# Design review: a minibinder for urease subunit gamma/beta

The starting design is a 76-residue minibinder that sets four strands and a helix against urease subunit gamma/beta from Deinococcus radiodurans. Every structure and effect on binding described here is a computed estimate, presumably reasonable but never measured.

Target sequence: MQLTERERDKLLIFTAAQLARERRARGLKLNHPEAVALITAEVLEGIRDGRRVEDLMSFGAAILTPDDVLDGVPELIHEIQVEGTFPDGTKLVTVHDPIRGAASRRVAGEYLLEGGEIELNAGRPVTTLTVANTADRPVQVGSHFHFFEVNAGLRFDRAAAYGFRLNIPAGTAVRFEPGEEREVDLVPLGGSRTVYGMNALVNGDLDAPGTREAALEGARAAGFGGAQ

Starting binder: GEMKWYKTEDDDGNLILEAEYDSDGVSYILSLILNRSPNDDGSYSSLELNFFSDDEDEEIDIDIIREMIEILFSHV

Backbone model:
């Protein structure tokens, strides 16, 4: 089973564009690859929205201004070409000189992430733990990561986290700053309850006989915070 | 740099894949949620994609993101 080359290229573009949008929203100036990725991704989304080629060419040139990018970037990008499927066939959208002049216009294609509602996991047990980051750098933990296996520098009642994940929206994360201590809510992992990779404390079915005991011993032997 | 990966499922059986790249004290985390079964042509569709970095001042390196995507799909 394989991802197609086109799907890989899309994931690369959208990943880079997401980061570029977040950096732009914070007031950071984008570098050359970030600017290209952001413009390309917006044009691709416009194609999916059913917009016409001529509209996308104008739209693509209105996404970024010279103030949004590092010095010299507008001059490095002469055109961006995006191939897409339209109702009447495959076409090429070409955006010429996409970063133009010092316009004071509002960015029409500016992407703002709206605040979302945290969806409650009603009917599932919730466990609250106090977590201390004893490391000297930040640690980020994703929504579906097996919390028992998180970075060894996070200290908490690790045994109580076996088979649990953060109670936060899918695809989001919690950041633990160095020296920070905070409470988190955990819920049981769902699905098949299988986890693989990372610290390999489980590498299989969370509920298989003997697995919890072996994982606890592994975490203790490797000095994971709170595994005593 | 160190490249690590992680695989699990959500409540609906969709694949959850995460890659962590750690270099020079900076960590990058790429998280993907993919449909639970491959499409008819054997490909997967991304349901959600998120990228996180613990160093807000560092410029993104597209080659790192490409490598993270490649390692995730080697474990699908």
């Amino acid at each position: 089973m394989q991802l197609t080359e086109r799907e890989r290229d899309k994931l690369l573009i959208f990943t880079a564009a997401q980061l570029a949008r977040e950096r732009r929203a914070r007031g950071l100036k984008l570098n050359h690859p970030e600017a290209v990725a952001l413009i390309t991704a917006e044009v691709l989304e416009g194609i999916r929205d059913g917009r016409r080629v001529e509209d996308l060419m104008s739209f693509g040139a209105a996404i970024l201004t010279p103030d949004d990018v590092l010095d010299g970037v507008p001059e490095l990008i002469h055109e961006i070409q995006v191939e897409g499927t339209f109702p009447d066939g495959t076409k090429l959208v070409t955006v010429h000189d996409p970063i133009r002049g010092a316009a004071s216009r509002r960015v029409a294609g500016e992407y703002l992430l709206e605040g979302g509602e945290i969806e409650l996991n009603a009917g599932r047990p919730v466990t609250t733990l106090t977590v201390a980051n004893t490391a000297d750098r930040p640690v980020q933990v994703g929504s579906h990561f097996h919390f028992f296996e998180v970075n060894a520098g996070l200290r908490f009642d690790r045994a109580a986290a076996y088979g649990f994940r953060l109670n936060i929206p899918a695809g989001t994360a919690v950041r633990f700053e160095p020296g920070e201590e905070r409470e988190v809510d955990l819920v049981p992992l769902g699905g098949s309850r299988t986890v693989y990779g990372m610290n390999a404390l489980v590498n299989g079915d969370l509920d298989a006989p003997g697995t919890r005991e072996a994982a606890l011993e592994g975490a203790r032997a490797a000095g994971f915070g709170g595994a005593q | 740099g160190e490249m690590k990966w992680y695989k699990t499922e959500d409540d609906d059986g969709n694949l959850i894949l995460e890659a962590e790249y750690d270099s020079d004290g900076v960590s990058y985390i790429l998280s993907l949620i993919l449909n639970r079964s491959p499409n008819d042509d054997g490909s997967y569709s991304s349901l959600e994609l998120n990228f996180f970095s613990d160093d807000e001042d560092e410029e993104i390196d597209i080659d790192i993101i490409r490598e993270m995507i490649e390692i995730l799909f080697s474990h699908v």

The binder's first strand runs along a target loop, with Trp5 and Lys7 forming backbone hydrogen bonds to target Met198 and Tyr196. Between them, Tyr6 lies against target His144, Phe145 and Met198. Binder Asp11 and Asp22 form salt bridges with target Arg124 and Arg137. The third and fourth strands cover target Gln140 and Ala170 to Thr172, while Ile65 on the binder's helix meets target Leu12.

## The sheet and its connecting loops

Trial 1 changes serine 43 to leucine and glutamate 58 to tyrosine, and the design ranks lower than the start. Neither loop residue has a steady target contact beforehand, and the variant cannot be placed reliably, so the contacts do not explain the loss.

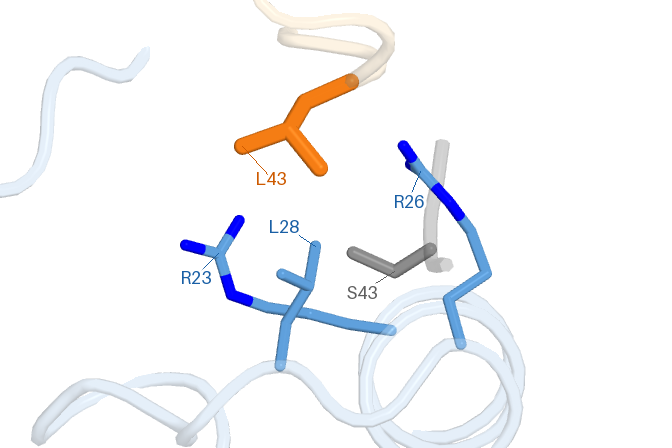
Serine 43 to leucine near target Arg23, Arg26 and Leu28, with the old side chain in gray, the new one in orange and target residues in blue. Throughout, dashed lines are the polar contacts of just the one model drawn; a bond that most other predictions lack is treated as absent in the text.

Trial 2, serine 27 to tryptophan, is predicted to be deleterious. The serine, on the third strand, only grazes target Arg137, and with tryptophan the binder's placement becomes uncertain. There may be too little room for a large ring.

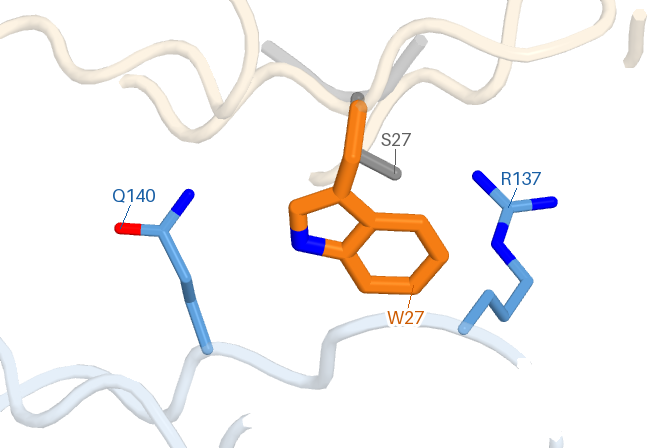
Serine 27 to tryptophan beside target Arg137 and Gln140.

Trial 3 combines glutamate 18 to histidine, leucine 49 to phenylalanine and serine 53 to aspartate, and ranks far worse. In the starting binder, Glu18 brushes target Gly142, Ser53 brushes target Gln140, and Leu49 has no consistent partner. No dependable complex emerges, and the blame cannot be assigned to any one substitution.

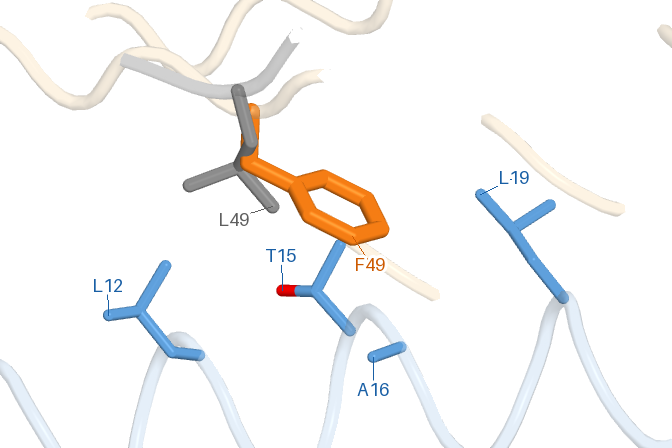
Leucine 49 to phenylalanine with target Leu12, Thr15, Ala16 and Leu19.

In trial 4, threonine 8 to isoleucine and aspartate 22 to glutamate send computed binding sharply down. Isoleucine lacks the hydroxyl that bonds to the backbone of target Thr194, and the longer glutamate could disturb the salt bridge to target Arg137. Either might matter, but the modelled complex is too uncertain to tell.

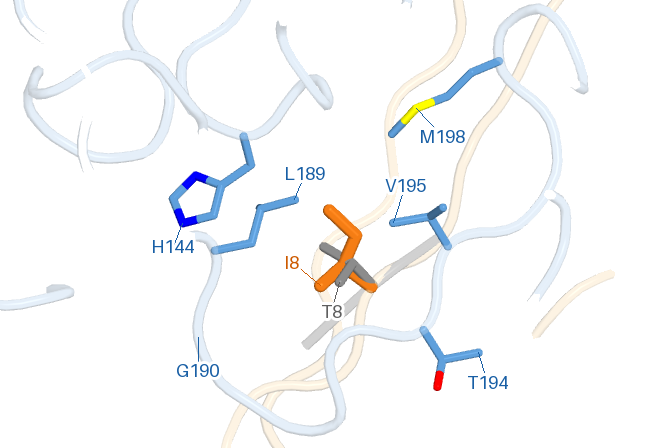
Threonine 8 to isoleucine near target His144, Thr194 and Val195.

Trial 5 changes phenylalanine 52 to asparagine and ranks slightly higher, replacing the start as the current lead. The phenylalanine, on the fourth strand, rests against target Gly171 and Thr172. Asparagine instead hydrogen bonds to the backbone of target Gly171 while touching Thr172 and Ala173, suggesting that a small amide suits this exposed backbone. Elsewhere, binder Glu18 gains a hydrogen bond to target Ser143.

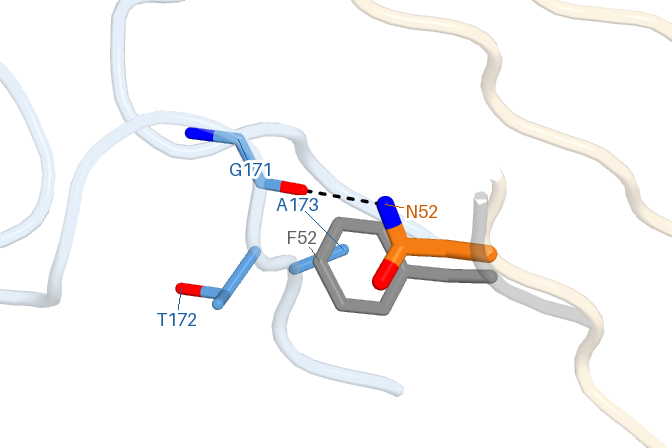
Phenylalanine 52 to asparagine beside target Gly171, Thr172 and Ala173.

## The first strand

Trial 6, glutamate 9 to tyrosine with phenylalanine 51 to tyrosine, is predicted to be neutral, and neither is kept. Binder position 9 trades hydrogen bonds with target Ser192 for glancing contacts. Binder Tyr51 stays against target Arg8 and Leu12, and its backbone now bonds to that arginine. Gains and losses may cancel.

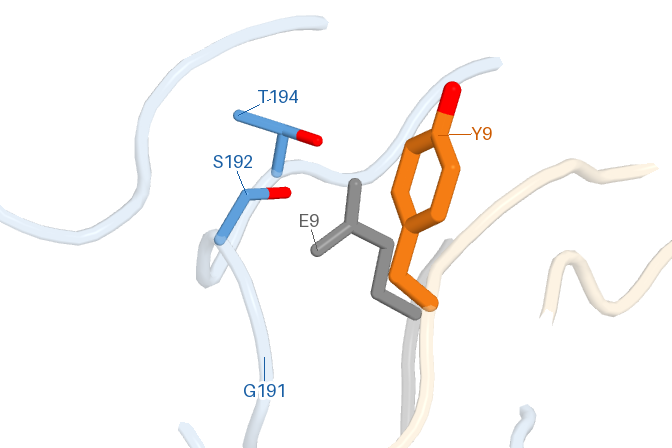
Glutamate 9 to tyrosine near target Gly191, Ser192 and Thr194.

Trial 7 changes tyrosine 6 to tryptophan and serine 27 to tyrosine, and underperforms the current lead in silico. The tryptophan reaches target Glu149, and its hydrogen bond goes to the backbone of target His144 instead of His146. Binder Tyr27 leans on target Gln140, but the backbone hydrogen bond there is lost. Since tryptophan at 27 also ranks lower, bulk at that position is a plausible cause, though this trial does not isolate it.

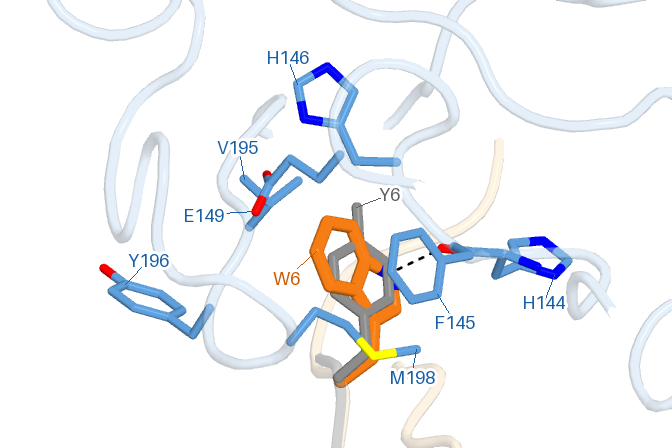
Tyrosine 6 to tryptophan among target His144, Phe145, His146, Glu149 and Met198.

Trial 8 brings together tyrosine 6 to phenylalanine, aspartate 57 to glutamate and arginine 66 to isoleucine, and ranks worse. Phenylalanine keeps the ring against target His144, Phe145 and Met198 but has no hydroxyl for the His146 backbone. On the binder's helix, Ile66 still meets target Thr15 and Leu19 but gives up the salt bridge to Glu22. Either acid at binder position 57 only skims target Gln2, so the two lost polar interactions seem the likelier cost.

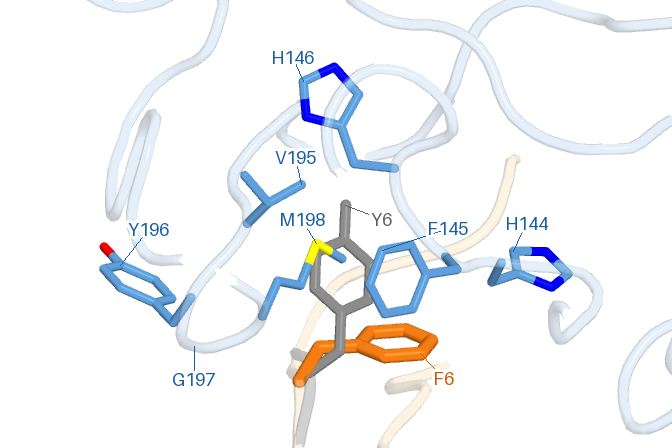
Tyrosine 6 to phenylalanine among target His144, Phe145, His146 and Met198.

## The middle of the sheet and the helix

In trial 9, glutamate 20 to isoleucine and aspartate 54 to serine raise computed binding, and both enter the current lead. On the second strand, a marginal glutamate contact becomes hydrophobic packing against target Phe145, a partner that probably favors isoleucine over a charge. Binder Ser54 keeps the backbone hydrogen bond to target Arg175 and the contact with Gln140. The share owed to each substitution is unknown.

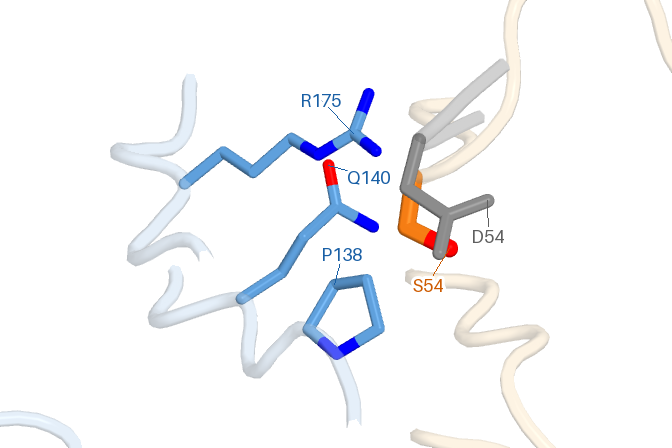
Aspartate 54 to serine with target Pro138, Gln140 and Arg175.

Trial 10, aspartate 55 to tyrosine with phenylalanine 73 to leucine, ranks far lower. Binder Asp55 hardly reaches target Arg175, whereas Phe73 on the helix nestles against target Ala16, Pro33 and Glu34. The variant has no trustworthy placement. Leucine may fill that site poorly, although the new loop tyrosine could also contribute.

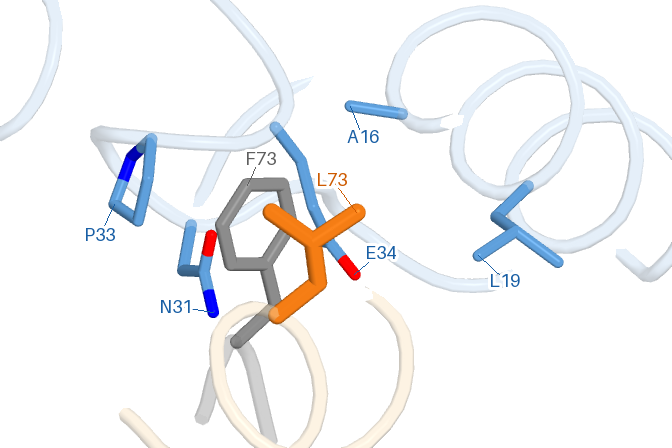
Phenylalanine 73 to leucine near target Ala16, Asn31, Pro33 and Glu34.

Trial 11 changes asparagine 52 to threonine and phenylalanine 73 to lysine, and is predicted to be strongly deleterious. Binder Thr52 bonds to target Gln140 but loses Gly171, Lys73 finds no lasting partner, and the whole binder shifts. Both trials that remove Phe73 fall steeply, which suggests an aromatic anchor, though each carries a second substitution.

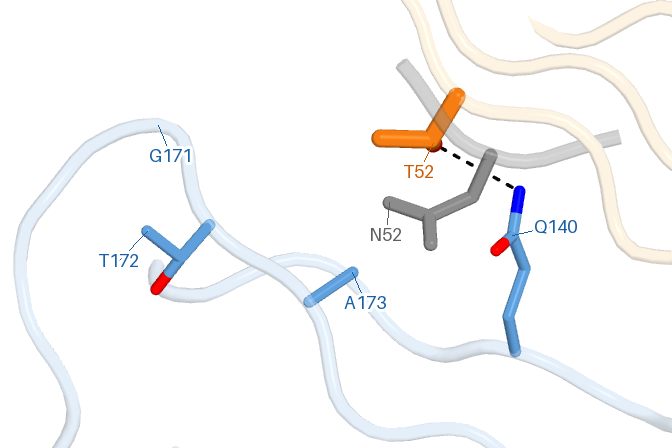
Asparagine 52 to threonine with target Gln140, Gly171, Thr172 and Ala173.

Trial 12 combines tryptophan 5 to glutamate, isoleucine 29 to phenylalanine and aspartate 40 to glycine. It outperforms the current lead in silico, and all three carry forward. On the third strand, position 29 moves its contacts from target Gln140 and Val141 to Gly142, Gly171, Thr172 and Ala173, small residues that plausibly leave a shelf for a flat ring. Binder Glu5 loses the tryptophan's packing but keeps the backbone bond to target Met198, and Gly40 just grazes target Leu113. Meanwhile, binder Glu18 gains hydrogen bonds to target Ser143 and Phe145, and binder Asn52 loses its bonds to target Gln140 and Gly171.

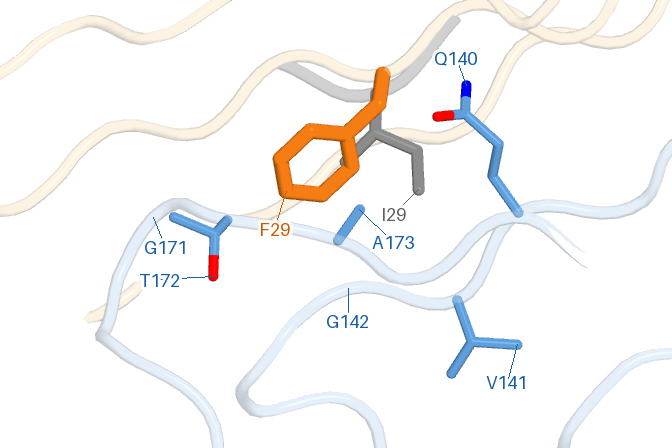
Isoleucine 29 to phenylalanine beside target Gln140 to Gly142 and Gly171 to Ala173.

## The periphery

Trial 13, proline 38 to serine with histidine 75 to lysine, ranks slightly better and becomes the current lead. Neither the loop position nor the helix position holds a steady target contact before or after, so the contacts leave this small gain unexplained.

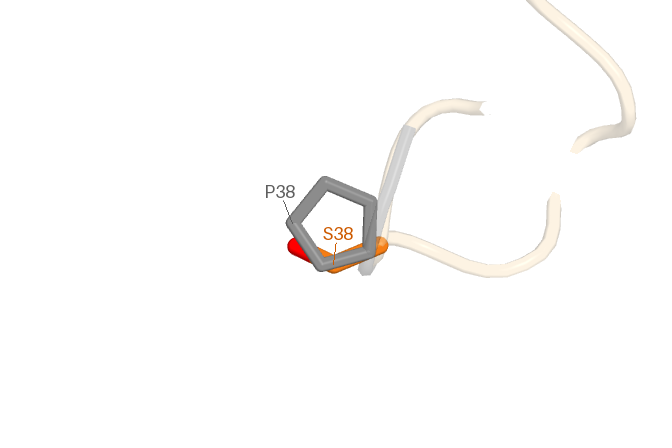
Proline 38 to serine, with no target residue close enough to be drawn.

## The sheet facing target Gln140 to Phe145

Trial 14 returns phenylalanine 29 to isoleucine and serine 54 to aspartate, and computed binding goes down. Binder Ile29 goes back to target Gln140 and Val141, while Asp54 retains the backbone bond to target Arg175. Farther away, binder Glu5 loses its backbone pairing with target Met198. The result fits a useful role for the ring at 29, without separating it from position 54.

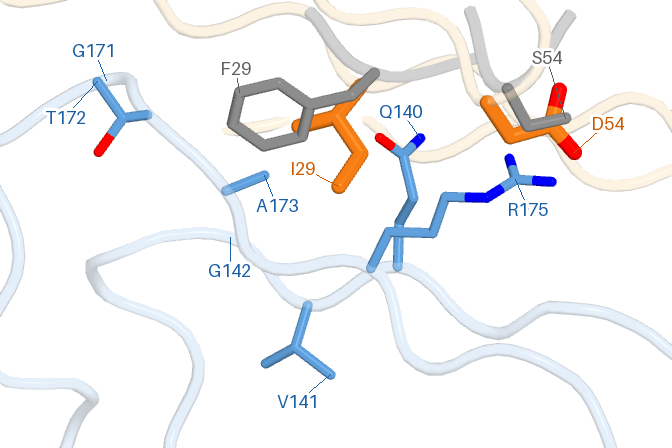
Phenylalanine 29 to isoleucine and serine 54 to aspartate near target Gln140 to Gly142, Gly171 to Ala173, and Arg175.

Trial 15 changes only glutamate 18 to threonine and ranks far worse. In the current lead, this second-strand glutamate hydrogen bonds to the backbone of target Ser143, His144 and Phe145, as well as to the Ser143 side chain. Threonine keeps no regular contact. It is probably too short to reach the loop, and it lacks a carboxylate that can accept several hydrogen bonds at once.

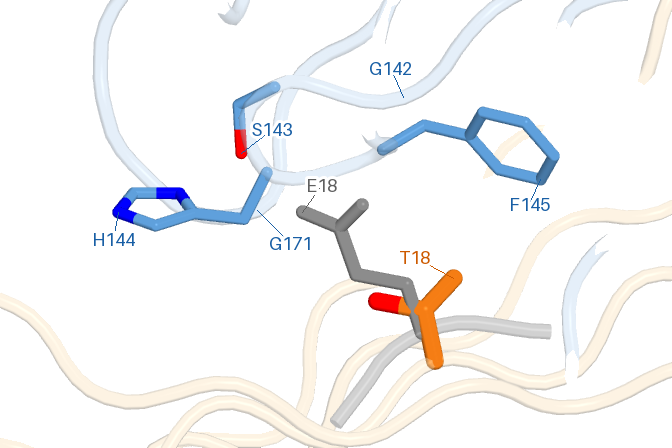
Glutamate 18 to threonine beside target Gly142, Ser143, His144 and Phe145.

## The interface as a whole

The best design is the one from trial 13, which ranks far higher than the start and has a confidently predicted interface. It carries Glu5, Ile20, Phe29, Ser38, Gly40, Asn52, Ser54 and Lys75.

Final binder: GEMKEYKTEDDDGNLILEAIYDSDGVSYFLSLILNRSSNGDGSYSSLELNFNSSDEDEEIDIDIIREMIEILFSKV

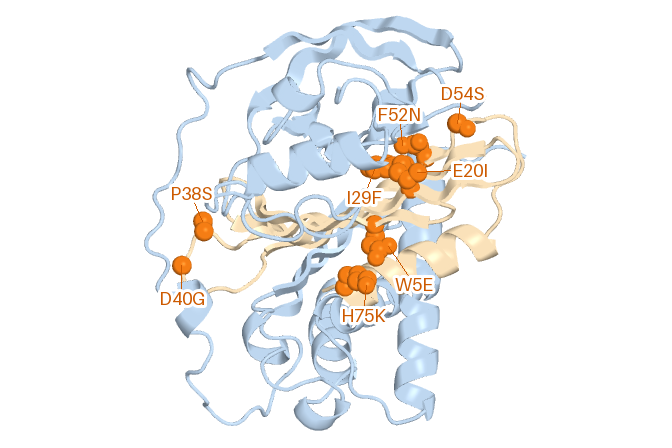
The final complex, with the target in pale blue, the binder in pale orange and side chains that differ from the start as orange spheres.

The predictions favor a binder whose sheet matches the target's exposed loop backbone. The clearest case is glutamate at binder position 18, facing target Ser143 to Phe145. They also favor a first strand paired with target Tyr196 and Met198, with tyrosine at binder position 6 and threonine at 8 supplying hydroxyls.

On the less direct evidence of combined substitutions, the preferred packing uses binder Ile20 against target Phe145, binder Phe29 over target Gly142 and Gly171, and binder Phe73 against target Ala16 and Pro33. Arginine at binder position 66 complements target Glu22, and small polar residues suit binder positions 27, 52 and 54.

The predictions argue against shortening binder Glu18 or placing a large ring at 27 and, more tentatively, against replacing Phe73 or stripping the polar groups from Tyr6, Thr8 and Arg66.